Substitutions in a minibinder against an Acidobacteriota thioesterase

The binder covered a strand of a thioesterase from an Acidobacteriota bacterium, along with neighboring loops and part of a helix. This surface offered backbone groups for hydrogen bonding amid hydrophobic, polar and charged side chains.

Target sequence: MGVVYHTNFLVYFEIGRTDYFRQFGWTYRQMESDDVFMPVIECHCHYYVPARYDDELDVVTRLEMTSRLKLKFSYEVFRKGDEKLIAEGYTIHVSINSTGKPCKIPAVYLEALKQGTSE

Starting design, 75 residues: GRLEIFVDAPNPDVTLRFESADRIVAIVEARGARFEYVYDARTGRQLAPRRLSGSGDPPVLRLSFDRDFFYYPPQ

Predicted structure:
């Protein structure tokens, strides 16, 4: 008896990250205009319960680790109706410039991100 | 960009590492066993999976993504 998992949870992870940044007035587009890109170099997803097509989902996003070059976010995906945890995972990002070389995350972004996690 | 993951096993644990445009490595844990899949992001070619531990046949893994989902540094 096999259970097929076909999920777009990584899209929900992206929504969570985007909302996390927007709390501080930042967007990915603004960061890219500053020549800062944060591609994913590793992602992880553990599936507990298959989500149904029409399920409404909440994603809880936390910043787990920062350095001048890397960020790690974690995610928990809950089904709204019964608040059941249906999946969890993380993403690891590296800061690069437009030529693809590692570059420091500007301190103003790091400080804003850290302030979000302390509250 | 979108990335969708399909695994024909219950409660899979999937880790993807984006090593380069030519090499995405997926580690899947399911049914008490671990498997490695190597996927070429530019061509869509997937090598035969390797069993890293445990027993049983590897589950089917399919990755469906837009080519612009990954950021590939030049070197």
């Amino acid at each position: 008896m096999g259970v097929v998992y076909h999920t777009n949870f990584l899209v929900y992870f992206e929504i969570g990250r985007t909302d996390y940044f927007r709390q501080f007035g930042w967007t990915y587009r603004q960061m890219e205009s500053d020549d800062v890109f944060m591609p994913v170099i590793e992602c992880h997803c553990h599936y507990y319960v298959p989500a149904r097509y029409d399920d409404e989902l909440d994603v809880v996003t936390r910043l787990e680790m920062t350095s001048r070059l890397k960020l790690k976010f974690s995610y928990e995906v809950f089904r709204k109706g019964d608040e059941k945890l249906i999946a969890e995972g993380y993403t690891i990002h590296v800061s690069i410039n437009s030529t693809g070389k590692p570059c420091k995350i500007p301190a103003v972004y790091l400080e804003a991100l850290k302030q979000g996690t302390s509250e | 960009g979108r990335l969708e993951i399909f695994v024909d096993a219950p409660n899979p644990d999937v880790t993807l590492r984006f090593e380069s445009a030519d090499r995405i490595v997926a580690i899947v844990e399911a049914r008490g066993a671990r498997f490695e899949y190597v996927y070429d992001a530019r061509t869509g070619r997937q090598l035969a999976p390797r069993r890293l531990s445990g027993s049983g046949d590897p589950p089917v893994l399919r990755l469906s993504f837009d080519r612009d989902f990954f950021y590939y540094p030049p070197q």

All structures and outcomes here were computed, with no binding experiments behind them.

In the starting model, the binder's second strand and the loop before it formed backbone hydrogen bonds from P12, V14, L16 and F18 to target Y47, C45, C43 and I41, respectively. The first strand lay against target residues including N8 and L10, while binder Y71 reached from a loop to target P39 and I96. Each mutant was made from, and compared with, the best design so far.

1. V14G+F18L+Y71Q seemed to hurt predicted binding badly. No reliable pose emerged, so the new contacts were unknown. The substitutions removed the rings that had rested on target I41, P39 and I96 and put a flexible glycine opposite target C45, any of which could have contributed.

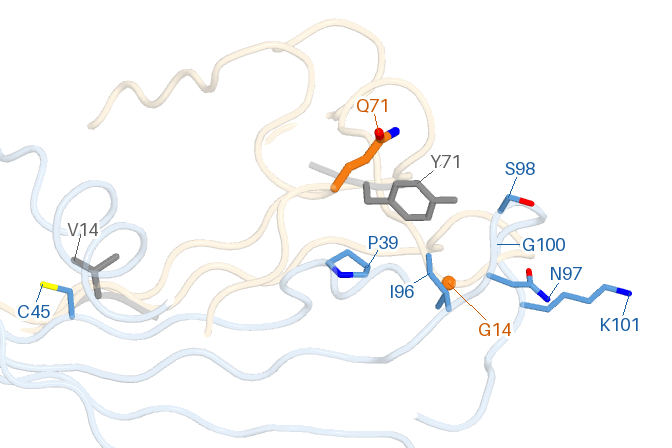
Y71Q and V14G, laid onto the earlier pose near target P39, C45 and I96, with old side chains gray, new ones orange and target residues blue. Here and below, any dashes link polar atoms that lie close in one sampled model; the discussion ignores those that don't recur across predictions.

2. With P12V+T15S+Y71A, the complex was predicted to form far less readily. Binder P12 had lain against target Y5 and Y47, T15 against target E42, and Y71 against target P39 and I96. The mutant could not be placed with confidence, perhaps because packing was weakened at several points at once.

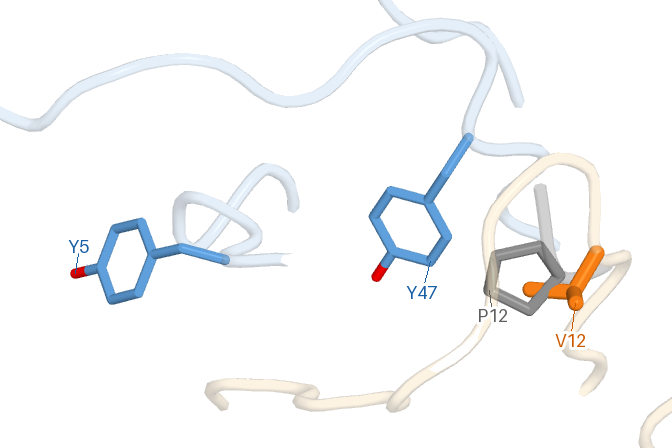
P12V beside target Y5 and Y47.

3. In silico, E4A+N11G+P12K lowered affinity sharply. Binder E4 had packed against target N8, N11 had bonded to the backbone of target Y47 and Y48, and P12 had held target Y47. All the replacements merely grazed the surface, and binder Y71 also left target P39 and I96.

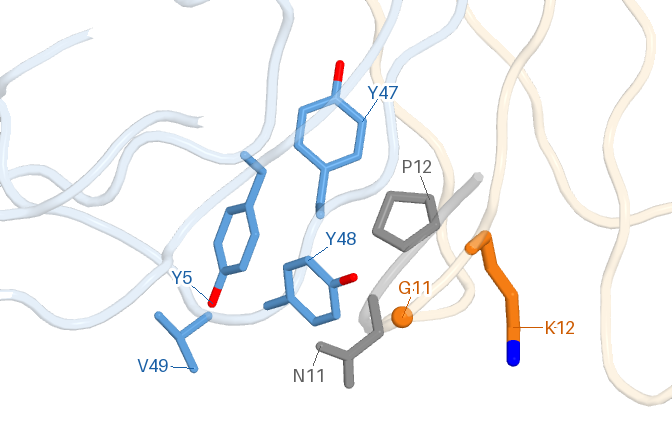
P12K and N11G near target Y5, Y47, Y48 and V49.

4. As a result of F6P+D8K+P12Q, predicted affinity was lost. Binder position 6 traded target V4 and H6 for Y5, and position 8 remained marginal. Q12 kept the backbone bond to target Y47 but lacked the proline's packing. Proline generally fits strands poorly, so F6P may have added to the cost.

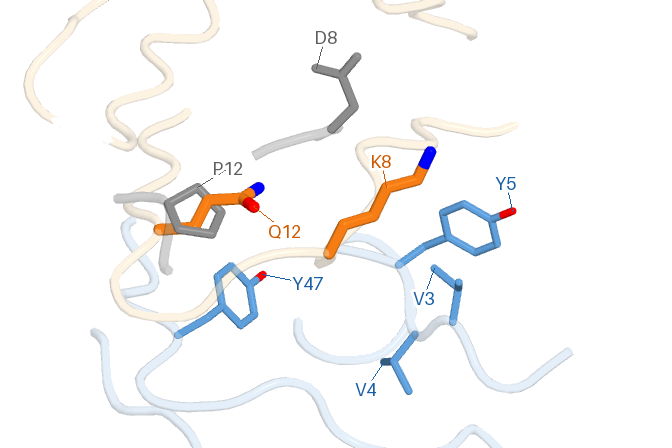
P12Q and D8K near target V3, V4, Y5 and Y47.

5. Y39F seemed to help binding in the model and was carried forward. Neither residue at this site in the binder's fourth strand made steady target contact, so removing the hydroxyl presumably acted indirectly. Binder F69 gained a backbone bond to target V40, while Y71 and R17 gained packing against target P102 and E42, respectively. Binder N11 lost its hydrogen bonds and F18 its packing.

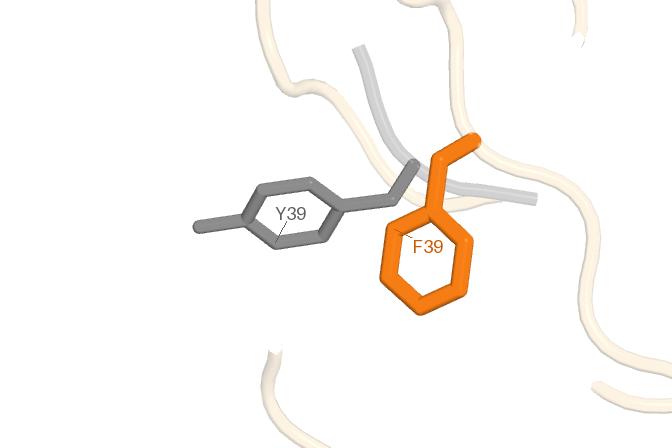
Y39F, with no target residue near enough to draw.

6. With V14Y+I27L+F70I, the complex was expected to form more readily, and this became the best design so far. Y14 kept the backbone bond to target C45 and added packing against target L10, C45 and Y47. Binder L27 stayed off the interface, I70 only brushed target V40 where F70 had packed, and binder F18 and P73 settled against target I41. A large ring bridging the target's helix and strand was a plausible cause, though V14Y was never tested alone.

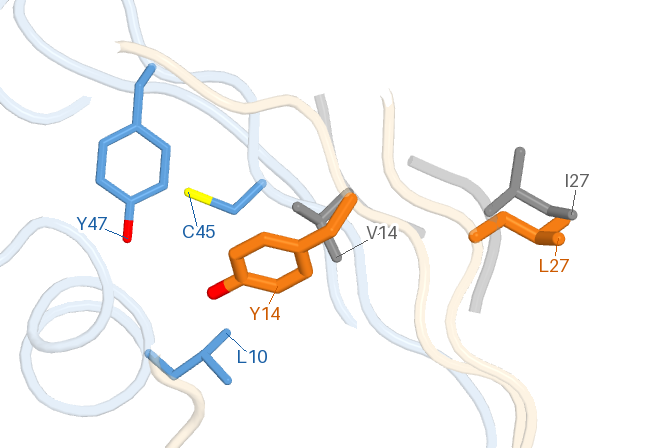
V14Y and I27L, with target L10, C45 and Y47.

7. In silico, I5L+N11I+Y14L lowered affinity greatly. L14 retained the backbone bond to target C45 but none of the tyrosine's packing. The pose shifted, and binder positions 5 and 11 left target L10 and Y47 for H6. This fit a preference for a ring at position 14 without isolating it.

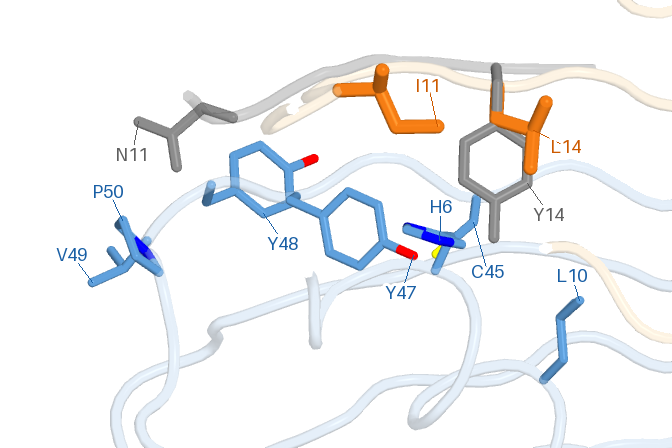
Y14L and N11I near target H6, L10, C45 and Y47.

8. Predicted affinity was gained through R45A+A48S+Y72F, and all three were kept. Binder position 45, in the fifth strand, and loop positions 48 and 72 had no steady target contact before or after. Binder E4 lost its packing against target V11, but the contacts did not explain the gain.

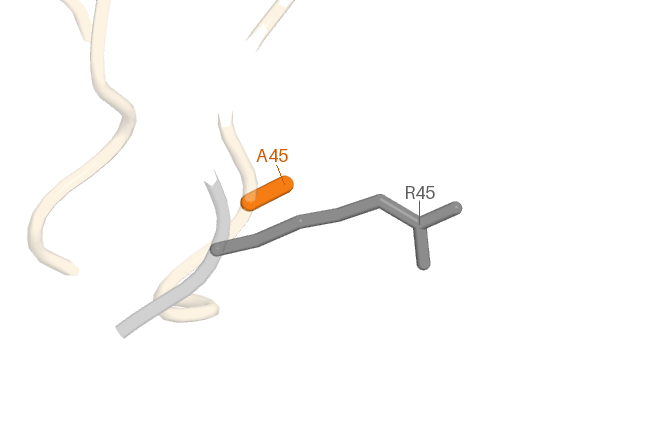
R45A, with no target residue within drawing range.

9. P12R seemed to hurt modelled binding severely. Like the proline, R12 bonded to and packed against target Y47. Elsewhere, despite new hydrogen bonds to target H44, binder E4 and Y14 lost packing against target N8 and L10, and binder R17 lost its salt bridge to target E42. Proline's rigidity may have held the flanking strands in position.

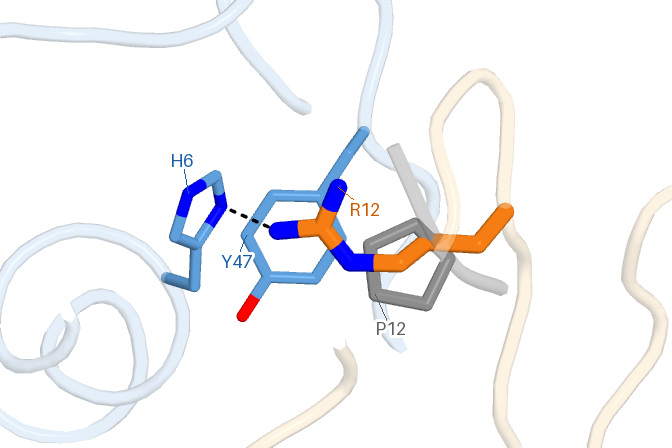
P12R beside target H6 and Y47.

10. After E4I+F18W+P73M, the complex was predicted to form much less readily. Binder E4 had hydrogen-bonded to target N8, while F18 and P73 had shared target I41. An isoleucine side chain cannot make that bond, and the larger residues may have crowded target I41, but there was no dependable pose to check.

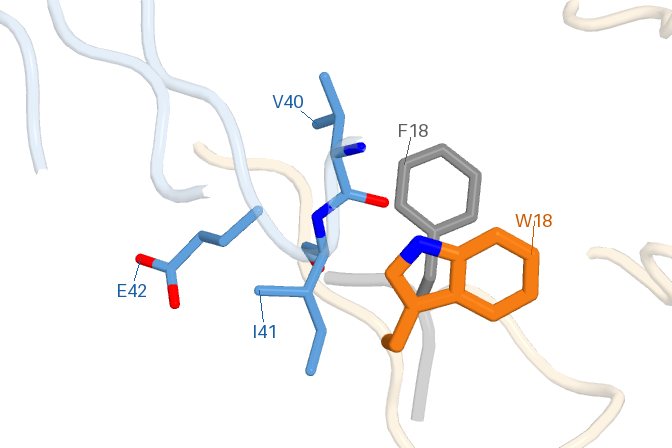
F18W, laid onto the earlier pose beside target V40, I41 and E42.

11. N11F+I70L+Y71I lowered computed affinity steeply. Binder Y71 had packed against target P39, I41, V94, I96 and P102 and formed a backbone bond with target V40. I71 reached only target F37, P39 and I96, L70 made no steady contact, and the loop's bonds to target V40 disappeared. Binder position 11 moved from target Y47 to Y48, V49 and P50, which evidently did not compensate.

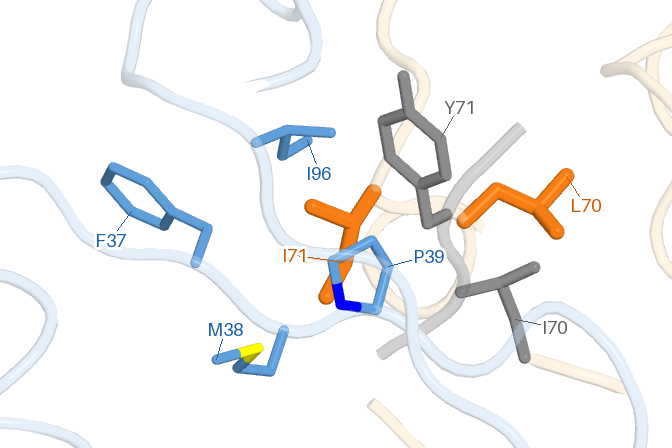
Y71I and I70L near target F37, P39 and I96, with the old binder laid onto the new pose.

12. As a result of L16M, much predicted affinity was lost. M16 preserved both the backbone bond and the packing with target C43. However, binder R17 lost its salt bridge to target E42, and binder F69 and Y71 lost their bonds to target V40. The longer, more flexible side chain may have seated the strand differently from branched leucine.

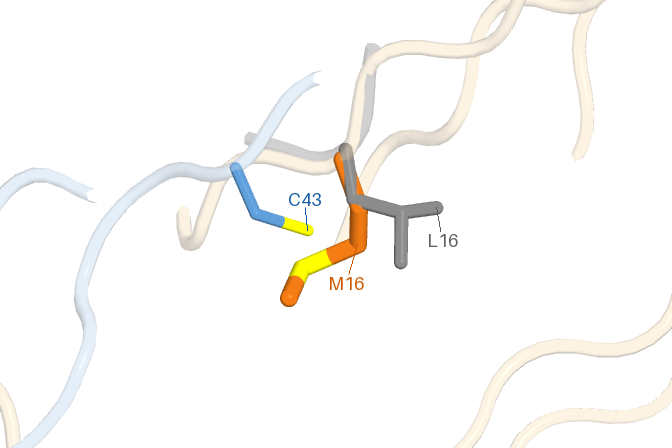
L16M beside target C43.

13. P12V+Y37F+I70F appeared very damaging to predicted binding. V12 kept the backbone bond to target Y47 without packing against it, and binder E4, N11 and Y14 lost packing too. Binder F37 stayed off the interface, while F70 regained target V40. The losses at target N8 and L10 echoed P12R, again suggesting a structural role for the proline.

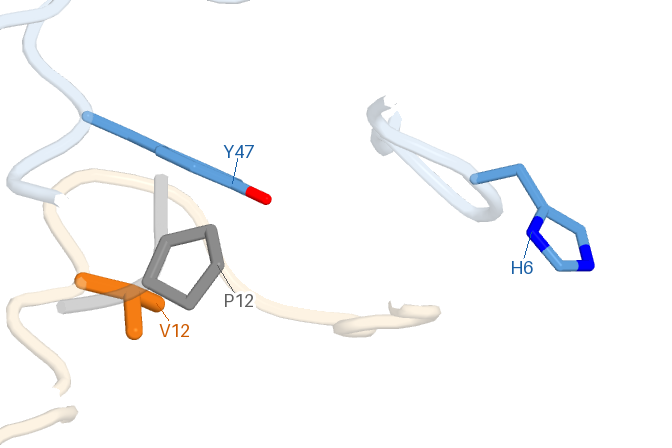
P12V beside target H6 and Y47.

14. With N11M+R17K+Y71I, the complex was expected to form far less readily. M11 extended its packing from target Y47 through P50, but K17 lost the salt bridge to target E42 despite keeping a positive charge. I71 covered only target P39 and I41, and the loop's bonds to target V40 were lost again.

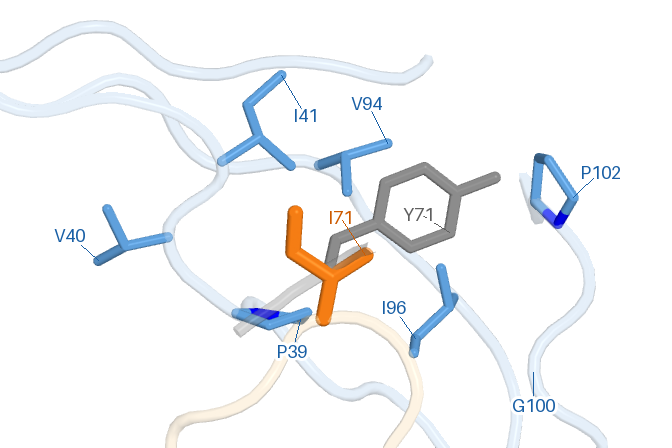
Y71I among target P39, V40, I41, V94, I96 and P102.

15. In silico, L3W+V7L+Y71I lowered affinity by a wide margin. W3 kept target L10 and added C43, and L7 gained a hydrogen bond from its backbone to target H6. Yet I71 only skimmed target P39 and I96, and binder Y14 left target L10. Isoleucine was probably too short to span the patch that tyrosine had covered.

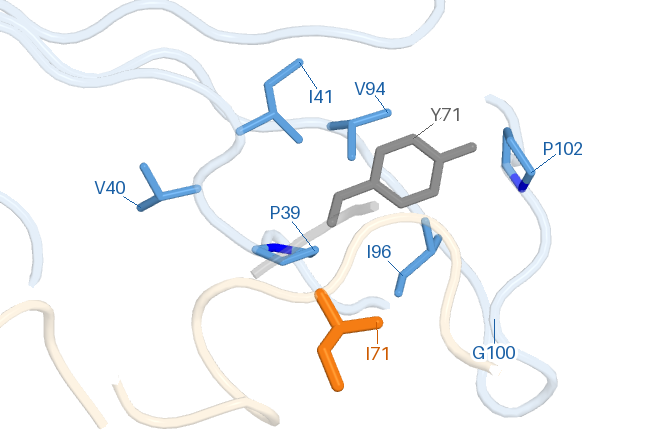
Y71I with target P39, V40, I41, V94, I96 and P102.

16. Through R2W+E4Q+P73A, a great deal of predicted affinity was lost. Binder position 2 exchanged a salt bridge with target E14 for packing against target V40. Q4 lost the hydrogen bond to target N8, A73 no longer reached target I41, and binder F69 lost its bond to target V40. These losses could not be weighed separately.

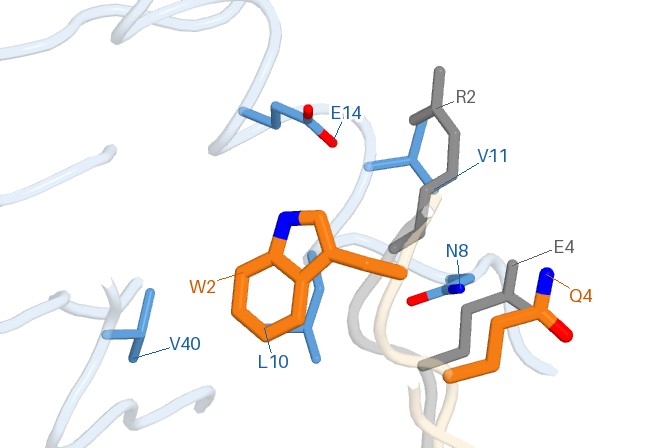
R2W and E4Q near target N8, L10, E14 and V40.

The best design overall was mutant 8, which carried V14Y+I27L+Y39F+R45A+A48S+F70I+Y72F. It had a confidently modelled interface and was predicted to bind far better than the start.

Final sequence: GRLEIFVDAPNPDYTLRFESADRIVALVEARGARFEYVFDARTGAQLSPRRLSGSGDPPVLRLSFDRDFIYFPPQ

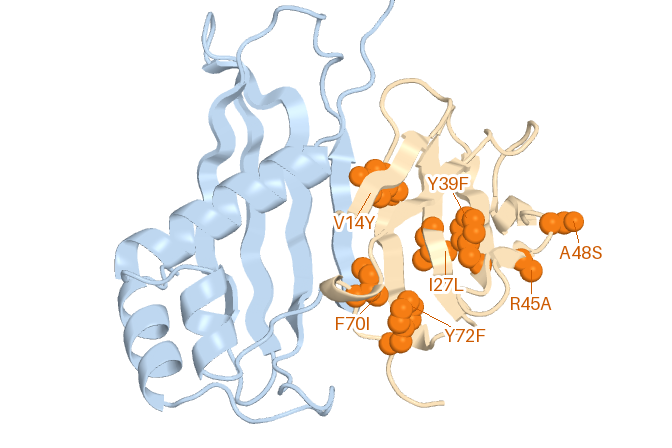
The final complex, with the target pale blue, the binder pale orange and side chains that differ from the start as orange spheres.

The predictions favored a binder strand paired with target I41 through Y47, with a rigid proline at binder position 12 and a branched leucine at 16. Single substitutions supported both choices. Mutants with several substitutions gave less direct support to three binder rings: Y14 across target L10, C45 and Y47, F18 on target I41, and Y71 on the hydrophobic patch around target P39 and I96, with its loop bonded to target V40. They likewise favored arginines at binder positions 2 and 17, facing target E14 and E42, and glutamate at 4, facing target N8.

The predictions argued against replacing binder P12, putting methionine at 16, or shrinking the rings at 14 and 71. New hydrophobic contacts at binder positions 3 and 11 never rescued a mutant that gave up one of those rings. Positions away from the interface also mattered, as Y39F improved predicted binding without steadily touching the target.